The target is arsenate reductase from Mortierellaceae: MKPPMITIYHNPRSAVSREALRLLKQASTHQVFRVDLVQNITESPTAAQVTAICGYLGKGVPERGARMLLVPEARMAHTVAQAIEAIQADPTFLKKPLLVNWVQSRAVIADPPYIVKDFVKGVGLKAGNQ

The starting antibody Fv, with residues marked HC (heavy chain) or LC (light chain) and numbered sequentially along each chain, is: VH: EVKLEESGGGLVQPGGSLKLSCAASGFTYPPITMSWVRQTPDKRLELVAATYVIFDTTYYPDSVKGRFTISRDRAKNTLYLQMSSLKSEDTAMYYCTRDVRRGYEFTTYWGQGTLVTVSA VL: DIVMTQSQKFMSTSVGDRVTVTCKASQNVDDSVAWYQQKPGQSPKGLIYSATKRESGVPDRFIGSGSGTDFTLTISNVQSGDLAEYFCQQYYTDNVTFGAGTKLELK

Structure prediction before any mutation:
């Protein structure tokens, strides 16, 4: 069995994002999960992934998730389709640091960075029932 | 060097029309939003029109909806504001703005403004 | 419409001082707030976006803070060139709205 994985969309130039990544990597050494690091400025989630993340962030209200997923400067985007179009036109519209657990269908914007600690609770802890 | 330069302002009677222009030069990145913002004689700022370049959509506040039209000529890199049915309360300095994102940096540029005076 | 209230129209200060300009939104606007500087006879200039982020070329002494409804622009070590009018703006909705401005003057 492979360890569970958490994806982080990371901005290396942001102190908040660097601290979030540090906390995530620290937790991964104690809780045995993998970190999928996305840090290339031109790399963005696919349209299907954006749709899923909006659902996760909005907790069943995808348009709320779309607003949470985008930087405030993308105020013109009101729908999931517009969020997809914005991120495809400019990947830096994606608000970072973004954490996604695809298996658990959870996502969070880790700002402030301490949100990482709550997000990783119970992920990849050593199993006593092996 | 980046520059926004408005023109087309002037004195006009109530009920009249004007077309404002905003020529952009020196920009290497496309805009994400362009707008017209006016400053009334009491120094208050208010939006009068916006265009969202990615979606090719527009927004107008109720005070000007149906009277003002924002448009652009991509080839000339020029933003326009067609104003009709002008009222005395439309008297203001009209600025064009251009929001530009380069990587994670965001900048709003303002032109120098063009004065519109609506008086009988 | 979301009303942006700058309760102080004028503030007196001296070069080297620290001054705080306040702005209150009539409802939650998250971090969708910008600050602009306008010097006499000039057009507005962007200073802060996303409540806390400085535009490129803006000196570190300009500090934006706040979220939700309560926002501040703090200017540390005030310079003579900072004597201007300061406007907050919300862009949480398509109908962006501005505060009425706070003019920073020498004592």
């Amino acid at each position: 069995m492979k360890p569970p994985m958490i994806t982080i969309y990371h901005n290396p130039r942001s102190a908040v994002s660097r601290e979030a990544l540090r906390l995530l990597k620290q937790a991964s050494t104690h809780q045995v999960f993998r970190v999928d690091l996305v840090q290339n400025i031109t790399e963005s989630p696919t349209a299907a992934q954006v749709t899923a993340i909006c659902g996760y962030l909005g907790k069943g209200v995808p348009e709320r998730g779309a607003r949470m997923l985008l930087v405030p400067e993308a105020r013109m985007a009101h729908t999931v389709a517009q969020a997809i179009e914005a991120i495809q036109a400019d990947p830096t519209f994606l608000k970072k640091p973004l954490l996604v657990n695809w298996v658990q269908s959870r996502a969070v914007i880790a700002d402030p960075p301490y949100i990482v600690k709550d997000f990783v609770k119970g992920v990849g802890l050593k199993a006593g029932n092996q | 060097e980046v520059k926004l330069e408005e023109s087309g302002g002037g004195l006009v009677q109530p009920g009249g029309s004007l077309k404002l222009s905003c020529a952009a030069s020196g920009f290497t990145y496309p805009p994400i939003t362009m707008s017209w913002v006016r400053q009334t004689p009491d120094k208050r700022l208010e939006l009068v029109a916006a265009t969202y370049v990615i979606f090719d959509t527009t927004y107008y506040p109720d005070s000007v909806k149906g009277r003002f039209t924002i448009s652009r000529d991509r080839a000339k890199n020029t933003l326009y504001l067609q104003m009709s049915s002008l009222k005395s309360e439309d008297t203001a300095m009209y600025y064009c703005t251009r929001d530009v994102r380069r990587g994670y940096e965001f900048t709003t540029y303002w032109g120098q403004g063009t004065l519109v005076t609506v008086s009988a | 419409d979301i009303v942006m209230t700058q309760s102080q129209k004028f503030m007196s200060t001296s070069v080297g001082d620290r001054v705080t300009v306040t702005c209150k939104a009539s409802q939650n606007v998250d971090d969708s707030v910008a600050w602009y500087q306008q010097k006499p006879g000039q057009s507005p200039k962007g200073l802060i976006y996303s409540a806390t982020k400085r535009e490129s070329g803006v000196p570190d002494r300009f500090i934006g803070s706040g979220s939700g409804t309560d926002f501040t622009l703090t200017i540390s070590n005030v310079q003579s060139g900072d004597l201007a009018e300061y406007f907050c703006q919300q862009y949480y909705t398509d109908n962006v709205t501005f505060g009425a401005g706070t003019k920073l003057e020498l004592k």

All structures and binding effects are computed predictions, not measurements.

HC Y104F/LC Y92I is predicted to impair binding severely. In the starting design, HC Y104 lies against target N11, I41 and T92 and hydrogen-bonds to K96, while LC Y92 bonds to target R67 through its backbone. Both replacements remove a hydroxyl, but the mutant cannot be placed reliably on the target, leaving the cause unresolved.

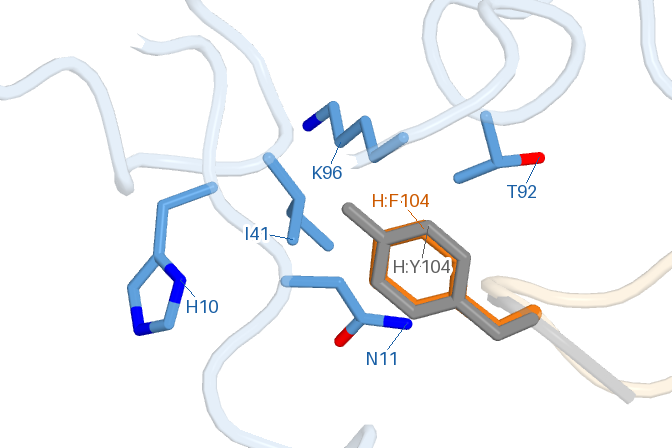
HC Y104F near target N11, I41, T92 and K96, with the old side chain gray, the new one orange and target residues blue. These views use one predicted model apiece and draw its polar contacts as dashes; the discussion ignores those that don't recur across predictions.

For HC R101S/Y104Q, predicted affinity is far lower than at the start. HC R101 forms a salt bridge with target E73, hydrogen-bonds to T92 and rests on F93. Serine is probably too short to do this, and glutamine lacks the ring of HC Y104, although no dependable pose is available to check either explanation.

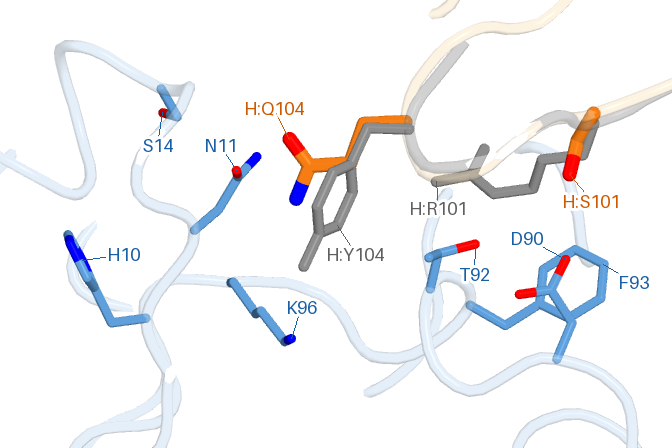
HC R101S/Y104Q laid onto the starting pose, near target N11, T92, F93 and K96.

HC G103R/LC S50G is expected to hurt binding. The arginine keeps the backbone hydrogen bond to target T92 and reaches I41, whereas LC G50 gives up the serine's bond to target E73. That loss, or reduced loop flexibility without HC G103, may outweigh the added packing. The starting design remains the running best.

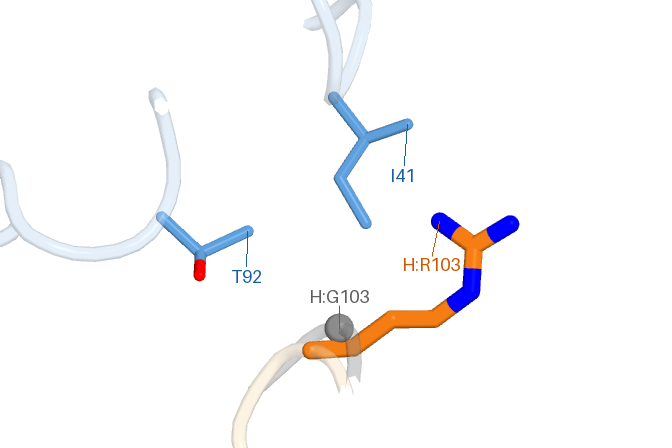
HC G103R beside target I41 and T92.

HC T33I/R101K is predicted to improve binding and becomes the running best. HC I33 turns a glancing contact with target M76 into nonpolar packing. HC K101 preserves the interactions with target T92 and F93 but pairs with D90 instead of E73, which now hydrogen-bonds to LC Y91. Either the packing or the rearranged polar contacts could account for the gain.

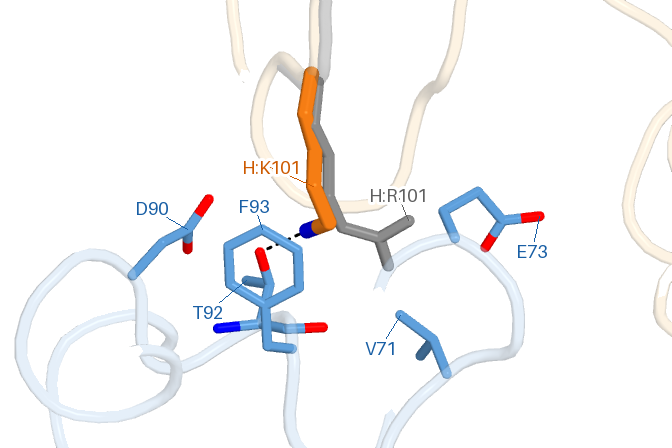
HC R101K among target E73, D90, T92 and F93.

With HC T58N/F106Y, predicted affinity increases, and both replacements are carried forward. HC position 58 has no stable target contact before or after, and either ring at HC 106 lies against target E73. LC Y91 gains packing with target E73 as HC Y104 loses packing with target K96. These small shifts do not clearly explain the improvement.

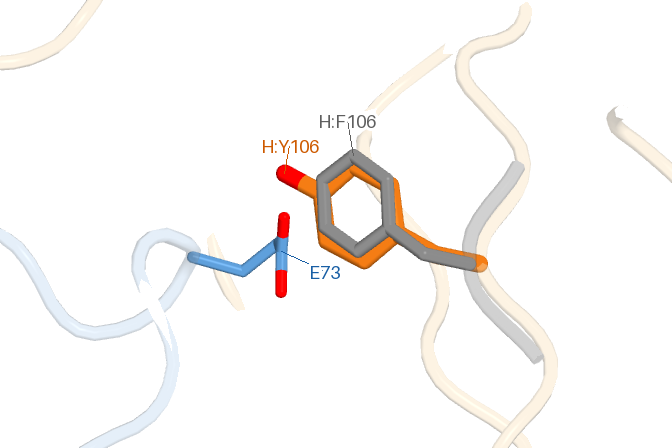
HC F106Y beside target E73.

LC Y49L/Y92R is predicted to weaken binding relative to the running best. Leucine at this framework position only grazes target E73, against which the tyrosine rests. LC R92 loses the backbone hydrogen bond to target R67 and brings a positive charge close to it. Lost packing and charge repulsion are both plausible causes.

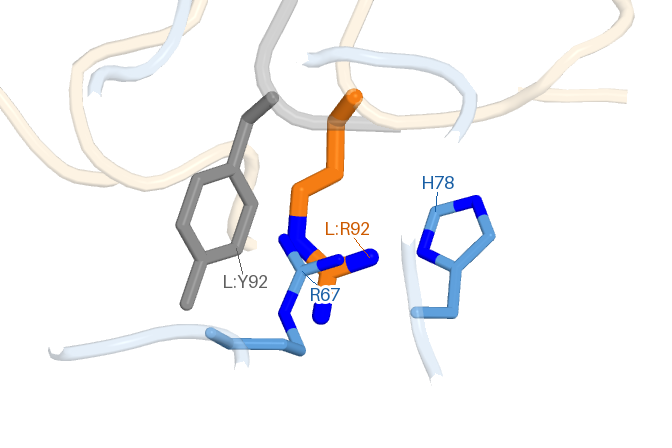
LC Y92R near target R67 and H78.

For HC Y52I/K101V, predicted affinity decreases sharply. HC I52 still touches target M76, but valine, now against target E73, cannot make the lysine's salt bridge to D90 or its hydrogen bonds to T92. The antibody shifts, and HC G103 also loses its bond to target T92, suggesting that a long, basic residue at HC 101 helps anchor the loop.

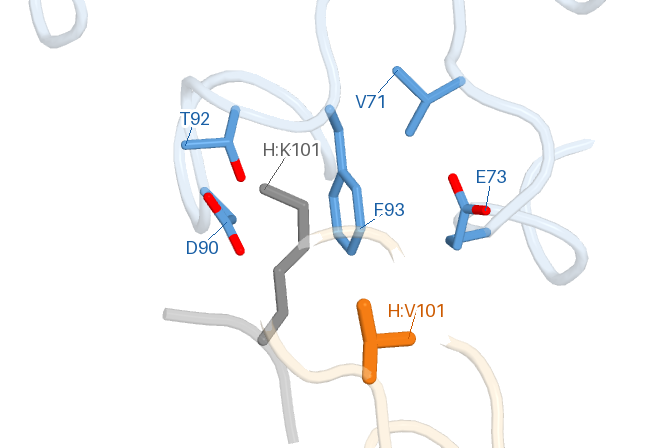
HC K101V among target E73, D90, T92 and F93.

HC I32A/LC S50Q is expected to hurt binding greatly. In the running best, HC I32 meets target F93, while LC S50 only skims target P72 and E73. Alanine may leave the aromatic ring uncovered and glutamine may crowd its neighbors, but the mutant's placement is too uncertain to tell.

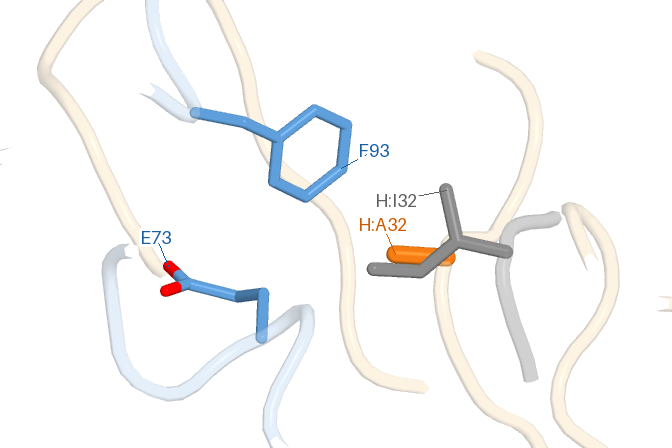
HC I32A near target E73 and F93.

HC K101R/LC Y91F has a much lower predicted affinity than the running best. The arginine keeps the contacts with target T92 and F93 and bridges both E73 and D90. LC F91 stays against target P72 and R75 but loses its packing and hydrogen bond with E73. The missing hydroxyl is a candidate cause, although its effect cannot be separated from that of the bulkier arginine.

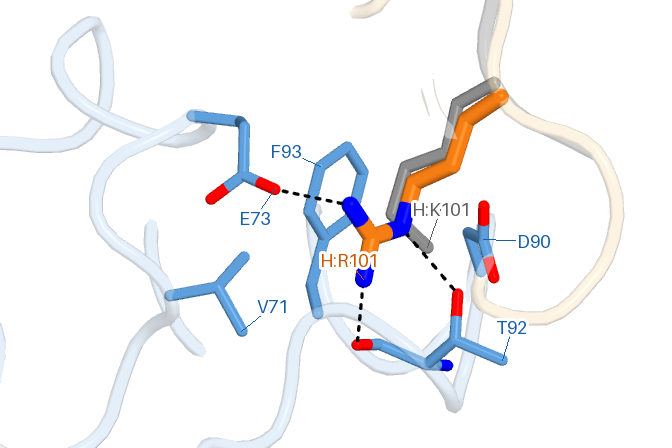
HC K101R among target E73, D90, T92 and F93.

HC Y52A/LC D31E is predicted to strengthen binding, and both replacements join the running best. Alanine still contacts target M76, while the longer LC E31 keeps the salt bridge to target K95 and adds packing with P72. HC D99 gains a salt bridge to target R75, HC I33 moves from target M76 to R75, and HC F55 reaches target A86. Removing the bulky tyrosine may let the surrounding loops settle closer, though neither replacement is tested alone.

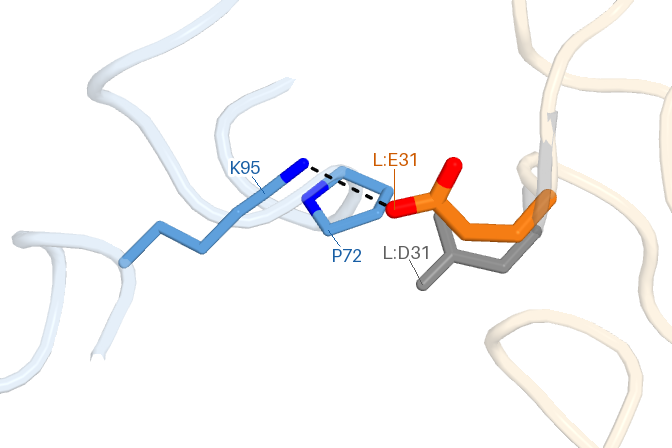
LC D31E beside target P72 and K95.

HC Y59V/LC D94L is predicted to impair binding markedly. LC D94 lies against target M76 and hydrogen-bonds to H78; leucine does neither and merely brushes R75. HC V59 loses a marginal contact with target M76, and HC I54, F55 and Y104 each lose some packing. Target H78 appears to favor a polar partner, although the valine may contribute to the loss.

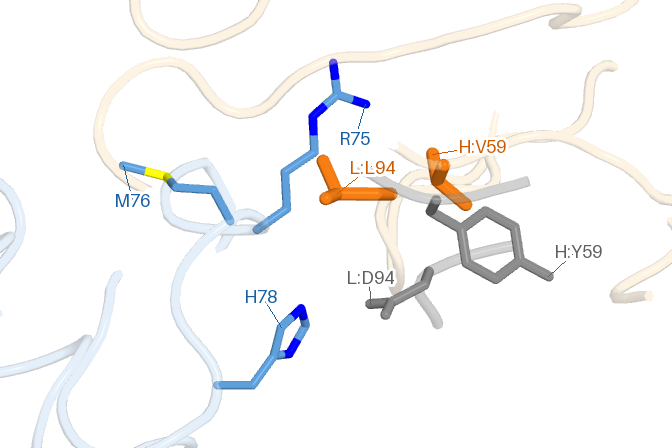
LC D94L and HC Y59V near target R75, M76 and H78.

With HC I54V/LC Y91M, predicted affinity decreases. The shorter valine retains target E85 but no longer reaches F93. Methionine retains target R75 but forfeits the tyrosine's contact with P72 and hydrogen bond to E73. Both replacements thin the interface locally, so either may be responsible.

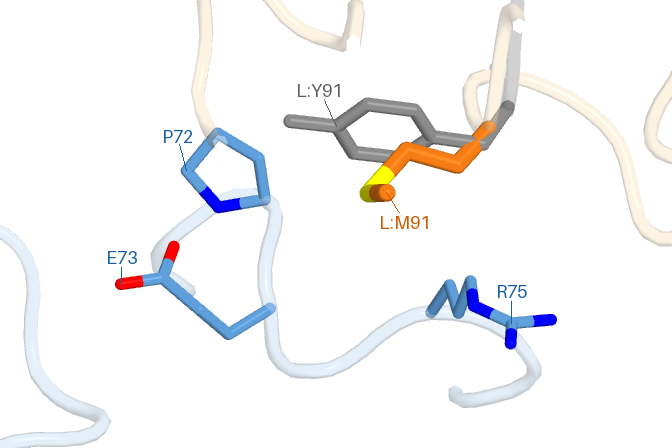
LC Y91M among target P72, E73 and R75.

HC Y106I/LC S32N leaves predicted affinity about the same, and the running best stands. Isoleucine sits against target E73 as tyrosine does, and LC N32 firms up a faint contact with target P72. An aromatic ring therefore seems dispensable at HC 106.

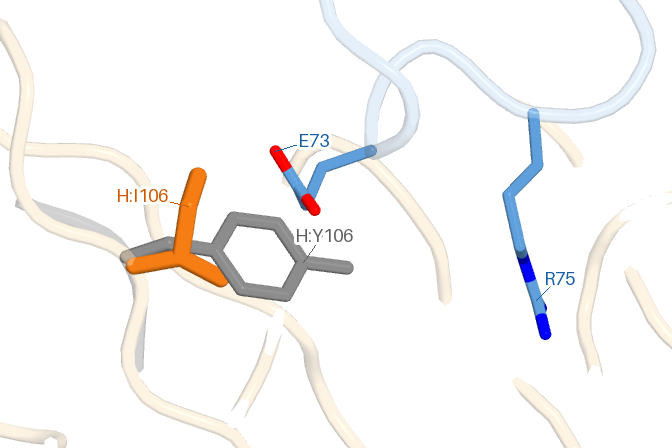
HC Y106I near target E73 and R75.

HC N58F/Y106H is expected neither to help nor to hurt appreciably, and is not retained. Histidine maintains the contact with target E73, and phenylalanine, like asparagine, scarcely reaches M76. HC 58 seems too peripheral for the larger side chain to add much.

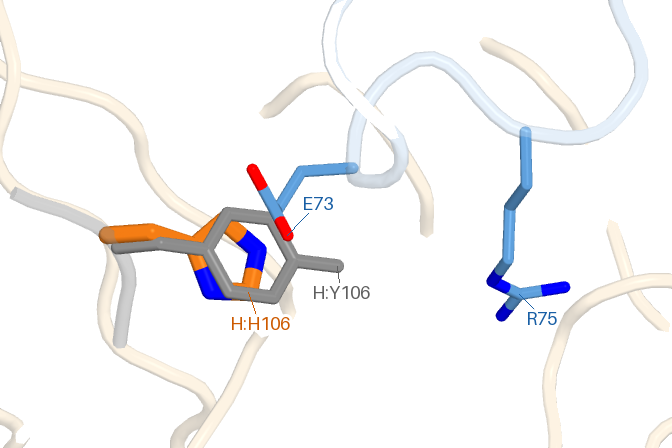
HC Y106H near target E73 and R75.

For LC E31V/V96L, predicted binding is essentially unchanged, and the running best is kept. LC V31 loses the salt bridge to target K95 and most contact with P72, while LC L96 fits more closely against target R75. Either the effects offset each other or the salt bridge contributes little.

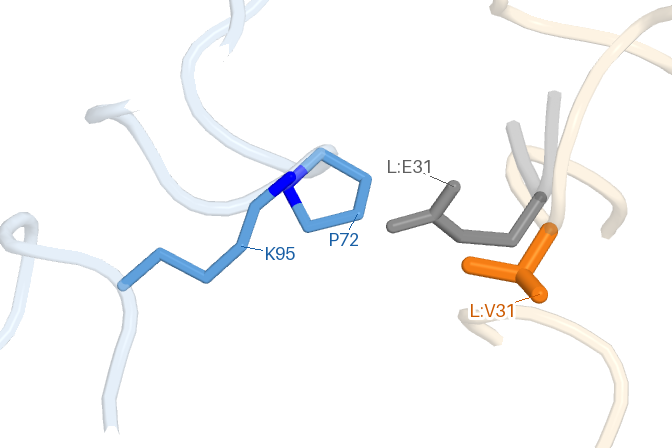
LC E31V beside target P72 and K95.

HC Y106L/LC V96M has little effect on predicted affinity and is not carried forward. Leucine preserves packing with target E73, and methionine extends to R75 and M76. LC Y36 gains a hydrogen bond to target R75 while LC Y91 loses its bond to target E73, so that bond appears replaceable when other contacts form.

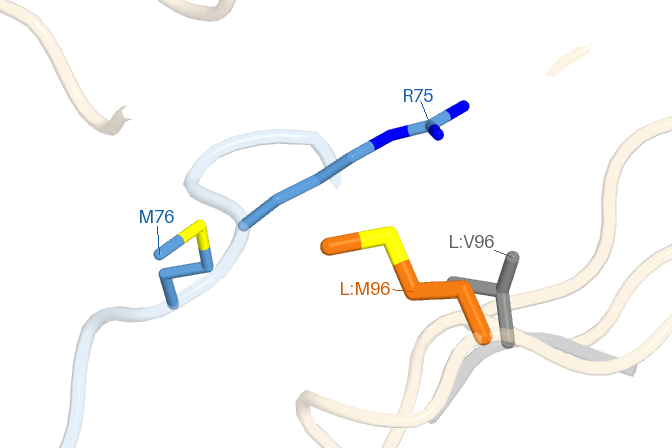
LC V96M beside target R75 and M76.

The best design overall carries HC T33I/Y52A/T58N/R101K/F106Y and LC D31E. Its interface is modelled with confidence, and its predicted affinity is far higher than that of the starting design. Its sequence is: VH: EVKLEESGGGLVQPGGSLKLSCAASGFTYPPIIMSWVRQTPDKRLELVAATAVIFDTNYYPDSVKGRFTISRDRAKNTLYLQMSSLKSEDTAMYYCTRDVKRGYEYTTYWGQGTLVTVSA VL: DIVMTQSQKFMSTSVGDRVTVTCKASQNVDESVAWYQQKPGQSPKGLIYSATKRESGVPDRFIGSGSGTDFTLTISNVQSGDLAEYFCQQYYTDNVTFGAGTKLELK

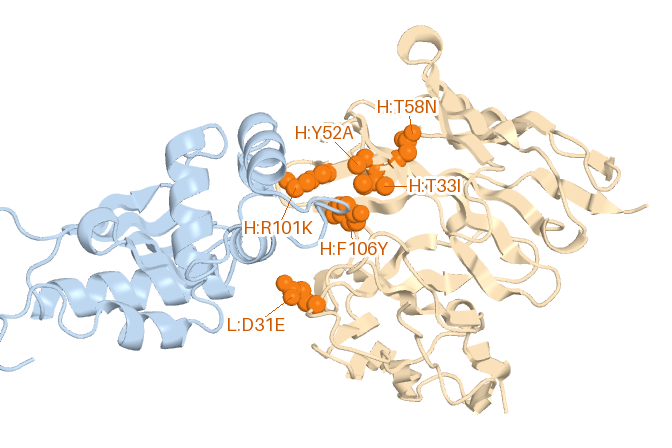
The final complex, with the target pale blue, the antibody pale orange and side chains that differ from the start as orange spheres.

Against this target, the predictions favor a heavy-chain CDR3 anchored around target T92. Lysine at HC 101 pairs with target D90 and hydrogen-bonds to T92, HC G103 adds a backbone bond, and tyrosine at HC 104 spans target N11, I41, T92 and K96. Hydrophobic side chains cover the adjacent surface, with HC I32 and I54 on target F93 and HC F55 across target M76, A77, Q82, E85 and A86. Alanine suffices at HC 52, in a design where HC I33 and the acidic HC D99 engage target R75.

On the light chain, the predictions favor tyrosine at LC 91 against target P72, E73 and R75, tyrosines at LC 49 and 92, and aspartate at LC 94 facing target H78. HC 58 and 106 and LC 31, 32 and 96 appear more tolerant. Because every mutant pairs two replacements, individual penalties are inferred, but the predictions argue against short, uncharged residues at HC 101, trimming the isoleucines on target F93, replacing HC Y104 or LC Y91, a nonpolar residue at LC 94, and positive charge beside target R67.